Interviewer: We have a minibinder for a flavin reductase from Actinomycetes.

The target sequence is: MSVVTHVSDPRVVRATFAQVPSGVAALAATVDGIDHVLVASTFTVGVSLDPPLVMFAVQRTSSTWPRLRMADRIGISVLGTDQGELCRRLAGPDRAARLHGVPLERALDDAIFVRGASVWMGCRVHAEHPAGDHDVVVLEVVTLESDDDVDPLVFHGSRFRALD

The starting design is: GLAKKFKEILNKMIEVWNSNISIKEFEDQMEELQEELEDVYEEAEESGDEESLQKMKEALKEYMELFDNSLGEYFIPANAAYLLLLQ

How does it sit?

Designer: Every structure and binding effect here is a computational prediction, with nothing measured. The binder's W17 and F26 lie against target R88, while its E27, D28 and E31 form salt bridges with target R159. A binder loop carrying D68 reaches target S62, T64, R95 and R98. Further along, binder Y74 and F75 meet target F155, and the fifth helix rests by target P10, R11 and R14.

Interviewer: Take F26->E, where the phenylalanine leans on target R88. Is binding tightened or loosened?

Designer: Loosened, by the look of the prediction. Glutamate forms a salt bridge with R88, but the backbones of binder S19 and I21 lose their hydrogen bonds to it. The ring probably helps position the arginine for those bonds.

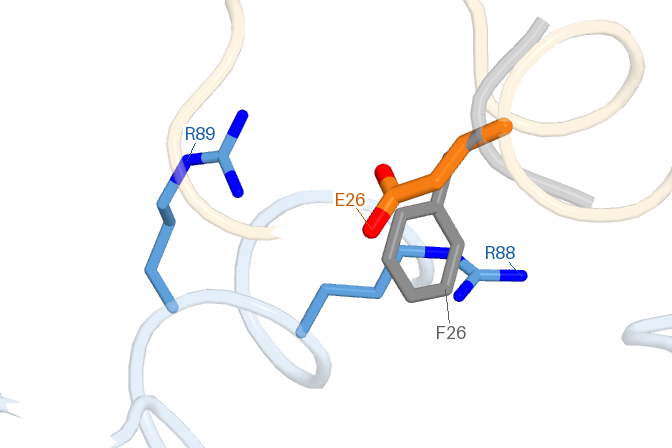
F26->E near target R88 and R89, with the old side chain gray, the new one orange and target residues blue. These views use one predicted model apiece and draw its polar contacts as dashes; a bond that most other predictions lack is treated as absent in the text.

Interviewer: Consider E27->Q, M64->N and A78->S. E27 pairs with target R159 and bonds to the target's F160 backbone; M64 and A78 graze target Q59 and R14. Does this strengthen the binder's hold?

Designer: No, predicted binding gets weaker. Q27 keeps the backbone bond but loses the salt bridge, N64 makes no steady contact, and S78 still only grazes R14. Binder D68 also loses its pairing with target R98. Lost charge attraction is a plausible cause, though the replacements can't be separated.

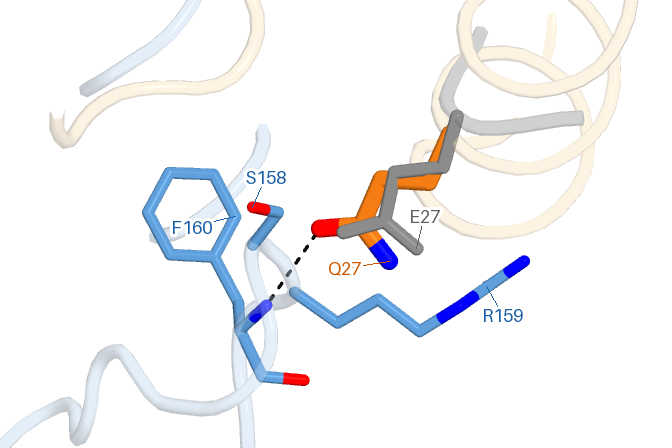
E27->Q beside target S158, R159 and F160.

Interviewer: Should E27->L, F67->L and D68->V go into affinity maturation? E27 holds target R159, F67 rests on target G92 and P93, and D68 bonds to target S62, T64, R95 and R98.

Designer: No; they are predicted to undermine binding severely, and no reliable pose emerges. Leucine and valine can't supply the acids' salt bridges or side-chain hydrogen bonds, which may explain it.

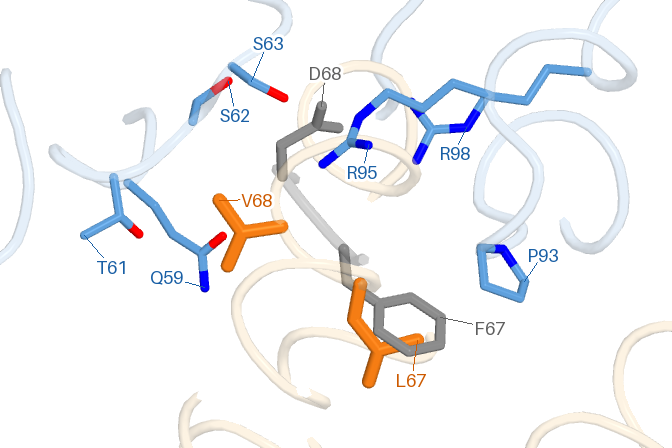
D68->V and F67->L near target S62, P93, R95 and R98, with the mutant laid onto the earlier design's pose.

Interviewer: Is binding diminished with S70->F and A78->P? The serine brushes the target's V39 to T42 stretch and A57, and the alanine brushes target R14.

Designer: No; predicted binding is enhanced, and this becomes the running best. F70 lightly touches target Q59 and H134, P78 settles against target R11, and the backbones of binder L66 and F67 gain bonds to target R95 and Q59. Proline may steady the start of the fifth helix, but either replacement could be responsible.

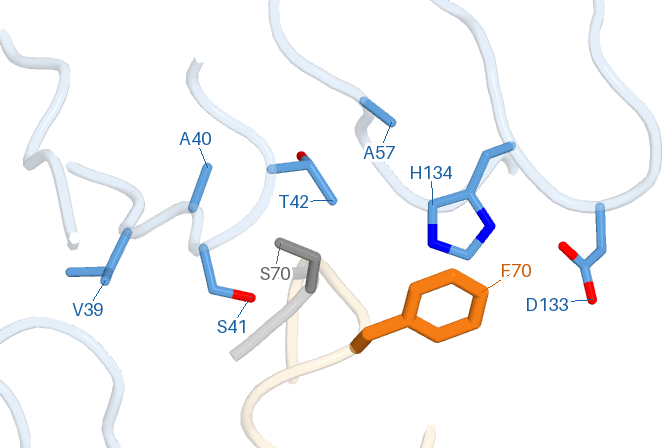
S70->F near target V39, S41, A57 and H134.

Interviewer: Would S47->A, G72->A and E73->M be worth keeping? The first two have no steady target contact, and E73 now bonds to target R14 through its backbone.

Designer: Yes, modelled binding improves, so all three enter the running best. The alanines stay clear of the target, and M73 keeps the backbone bond. Binder F70 gains a backbone bond to target H134, and binder P78 reaches R14. Alanine favors helices more than serine or glycine does, so the gain may come from a steadier binder.

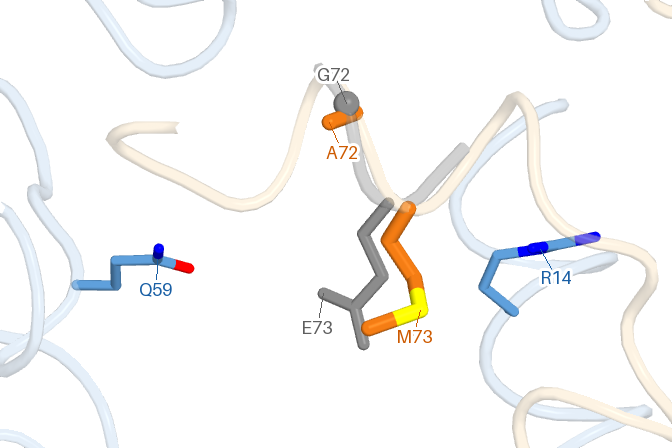
E73->M and G72->A near target R14 and Q59.

Interviewer: Are E27->F, Y74->D and A81->W neutral together? E27 holds target R159, Y74 nestles among target R14, F17, A18, F155 and S158, and A81 has no steady partner.

Designer: No, they're predicted to be detrimental. F27 lies against target R159 and F160 without the old polar bonds, D74 keeps only F155, and W81 finds no partner. A small charged group is probably a poor substitute for tyrosine in that partly nonpolar patch.

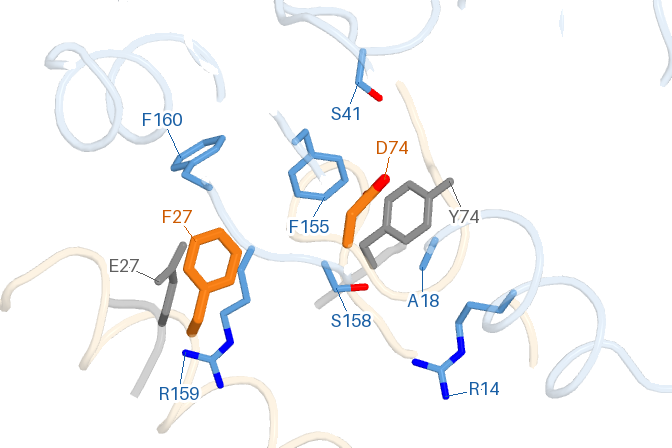
Y74->D and E27->F near target R14, A18, F155, R159 and F160.

Interviewer: N69 bonds to the target's V39 backbone, and L71 touches target F155. With N69->D and L71->P, is binding tightened or loosened?

Designer: Loosened, in the model. D69 bonds to target H134 instead, P71 only skims target A91 and F155, and binder F70 comes away from target R14 and F17. Aspartate lacks asparagine's side-chain hydrogen-bond donor, and proline may distort the fourth helix; either could matter.

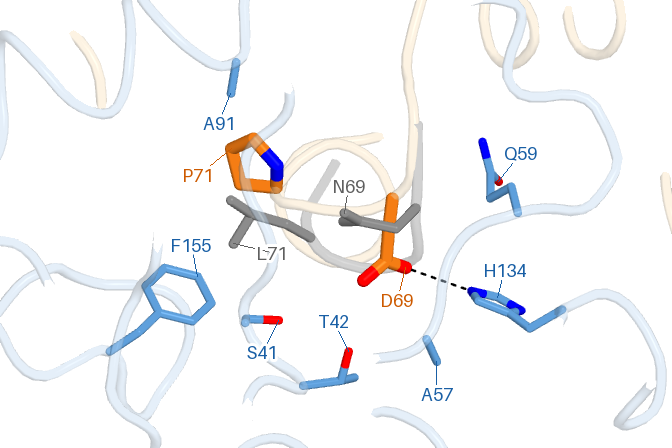
N69->D and L71->P near target A91, H134 and F155.

Interviewer: Do S22->T, Y74->F and I76->D strengthen the hold? S22 grazes target E85, Y74 fills the patch by target F17 and F155, and the I76 backbone bonds to target R14.

Designer: No, computed binding gets weaker, and the pose shifts. D76 pairs with R14 and bonds to target S158, F74 moves to target F160, and T22 has no steady contact. Binder E27 loses its bond to F160, and binder D28 its salt bridge with target R159. The new pairing may draw the binder out of position.

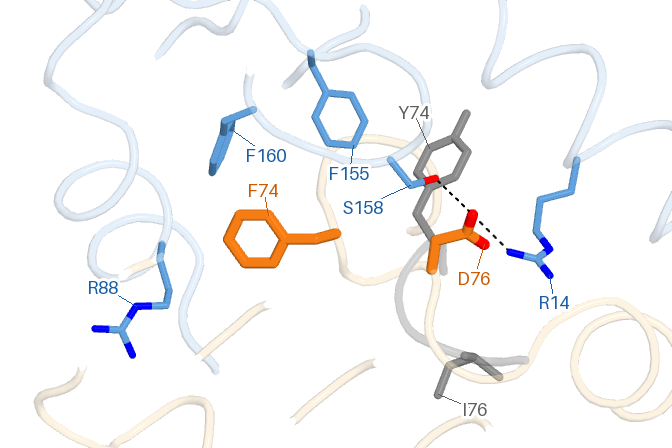
Y74->F and I76->D near target R14, F155, S158 and F160, with the old binder laid onto the new pose.

Interviewer: Should E27->F alone go into affinity maturation? It replaces the glutamate that engages target R159 and F160.

Designer: No; the prediction suggests it undermines binding. The ring touches both residues, but the salt bridge and the bond to the F160 backbone disappear. As the only replacement here, it suggests that nonpolar contact can't repay those interactions.

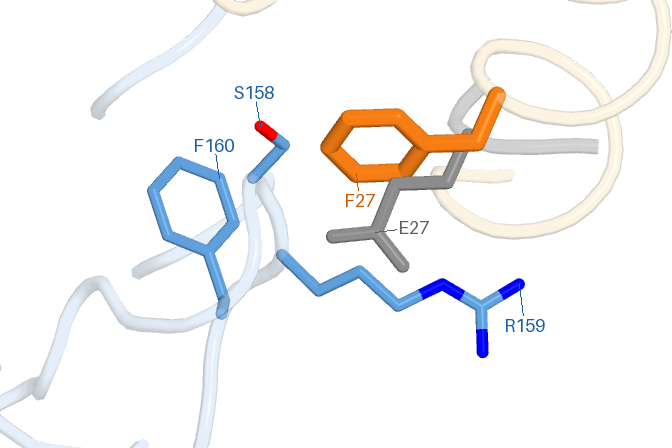
E27->F beside target S158, R159 and F160.

Interviewer: Is binding diminished with D68->H and Y82->W? D68 touches target L38 and bonds to target Q59, S62, T64 and R98, while Y82 rests on target P10.

Designer: Yes, greatly diminished in the prediction, with no trustworthy pose to inspect. Histidine is bulkier and lacks the negative charge, so it may not suit that polar site, though the tryptophan could contribute.

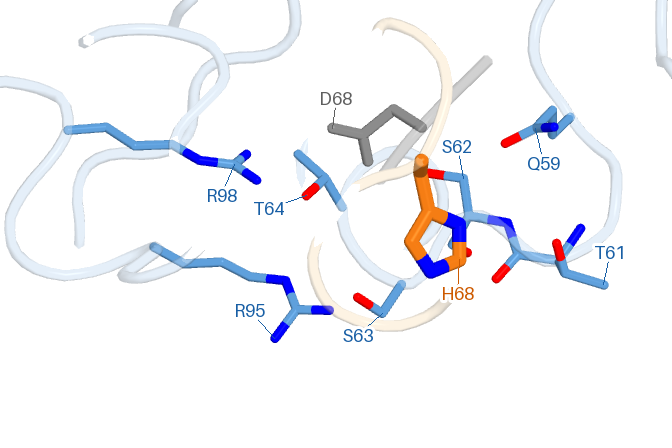
D68->H near target Q59, S62, T64, R95 and R98.

Interviewer: Would E65->W and D68->Q be worth keeping? E65 skims target Q59, T61 and R95, and D68 has the same network.

Designer: No, predicted binding declines sharply, and the binder can't be placed with confidence. Glutamine can form hydrogen bonds but no salt bridge. Every mutant so far that removes the charge at 68 fares this way, although each carries other replacements.

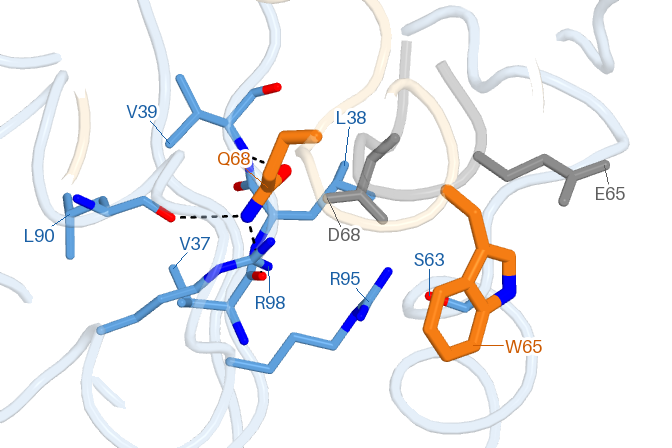
D68->Q and E65->W near target L38, S63, R95 and R98.

Interviewer: Are F70->S, M73->E and F75->Y neutral? F70 now contacts target R14, F17 and H134, the M73 backbone bonds to R14, and F75 meets target F155.

Designer: No, they're detrimental in the model. S70 merely brushes target Q59, E73 merely brushes R14, and Y75 stays against F155. Restoring the starting residues at 70 and 73 probably gives up useful packing, though the added hydroxyl at 75 isn't tested separately.

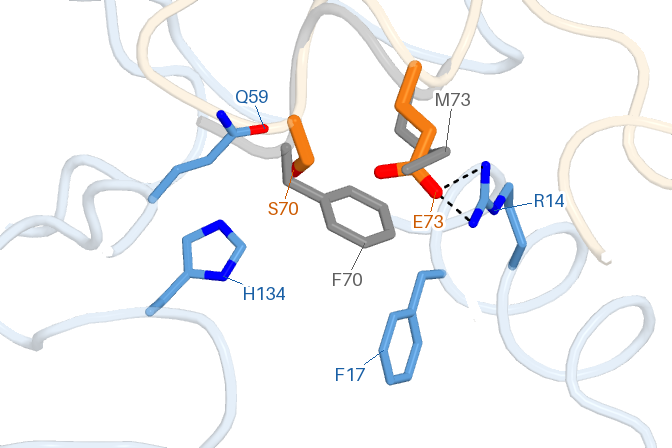
F70->S and M73->E near target R14, F17, Q59 and H134.

Interviewer: N79 now only grazes target R11. With N79->S, is binding tightened or loosened?

Designer: Tightened, by the look of the prediction, making this the running best. Serine sits more closely against R11, and binder N69 gains contact with target A40. The smaller side chain may let the fifth helix settle nearer the target.

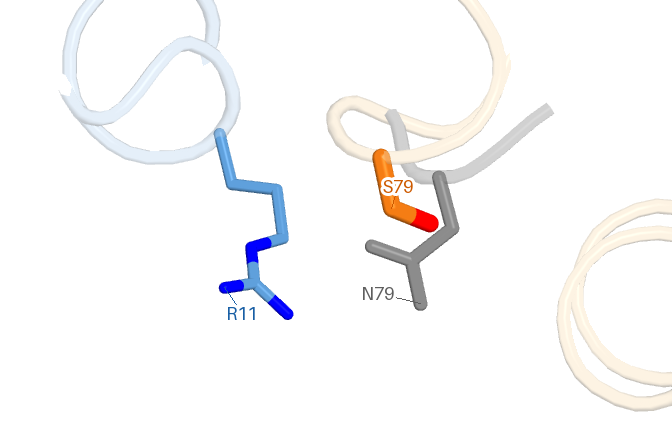
N79->S beside target R11.

Interviewer: Do E27->F and Y74->D strengthen this design's hold? E27 still pairs with target R159, and Y74 spans target R14, F17, A18, F155 and S158.

Designer: No, predicted binding gets weaker. F27 again gives up the polar bonds. D74 touches F155 and bonds to R14 through its backbone, but leaves F17, A18 and S158. That lost packing probably hurts, although E27->F could account for the decline by itself.

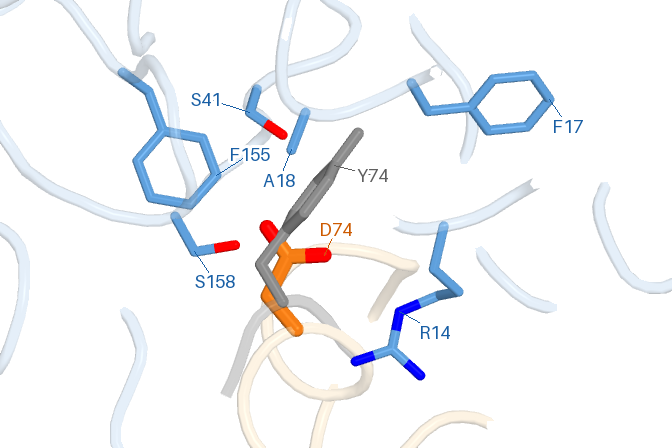
Y74->D near target R14, F17, A18, F155 and S158.

Interviewer: Should S19->D, D68->E and N69->T go into affinity maturation? The S19 backbone bonds to target R88, D68 ties into target Q59, S62, T64 and R98, and N69 meets target V39 and A40.

Designer: No; they seem to undermine modelled binding. D19 keeps its bond, E68 keeps the network and adds a salt bridge with target R95, and T69 bonds to V39 and Q59. Binder F67 and F70 lose backbone bonds to target Q59 and H134, but the contacts don't clearly explain the decline. Keeping an acid at 68 may be why a pose survives.

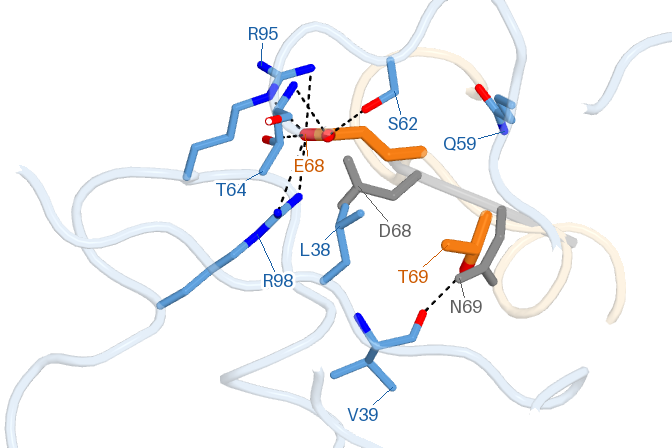
D68->E and N69->T near target V39, Q59, S62, T64, R95 and R98.

Interviewer: With S79 in place, is binding diminished by E27->F alone? The glutamate still holds target R159 and the F160 backbone.

Designer: Yes, it is predicted to be diminished. The ring again trades polar bonds for packing, and binder F70 loses contact with target F17 and its bond to target H134. Gains elsewhere, including binder D68 pairing with target R95, apparently don't compensate.

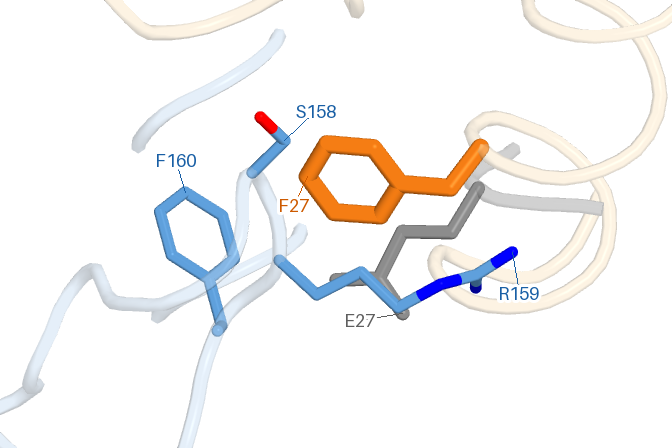
E27->F near target S158, R159 and F160.

Interviewer: Which design comes out best overall?

Designer: The one carrying S47->A, S70->F, G72->A, E73->M, A78->P and N79->S. Its predicted binding is far better than the start's, and its interface is modelled with confidence.

Its sequence is: GLAKKFKEILNKMIEVWNSNISIKEFEDQMEELQEELEDVYEEAEEAGDEESLQKMKEALKEYMELFDNFLAMYFIPPSAAYLLLLQ

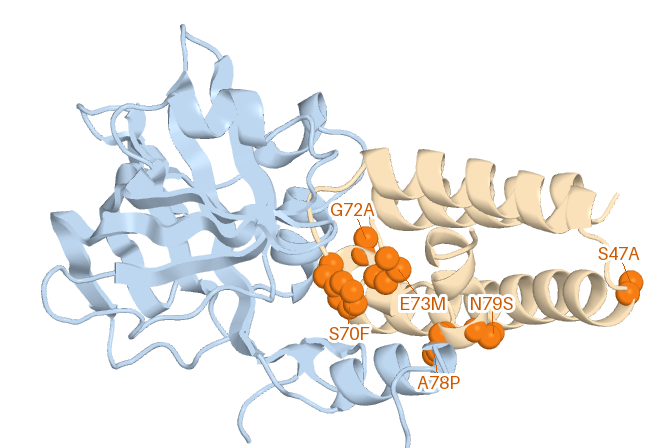
The final complex, with the target pale blue, the binder pale orange and side chains that differ from the start as orange spheres.

Interviewer: What does this target want from a binder?

Designer: The predictions favor acids at specific sites: binder E27 against target R159, flanked by D28 and E31, and binder D68 among target S62, T64 and R98. They favor aromatic side chains elsewhere: binder W17 and F26 at target R88, F70 at target F17 and H134, and Y74 and F75 around target F155. Near target R11 and R14, they favor compact residues such as binder P78 and S79. Only positions 26, 27 and 79 are tested alone, so the other preferences are less certain.

They argue against removing the charge at 27 or 68, shrinking the rings at 70 or 74, or adding an acid simply because an arginine is nearby. The mutants with new salt bridges from 26 and 76 both lose existing bonds and are predicted to bind less well.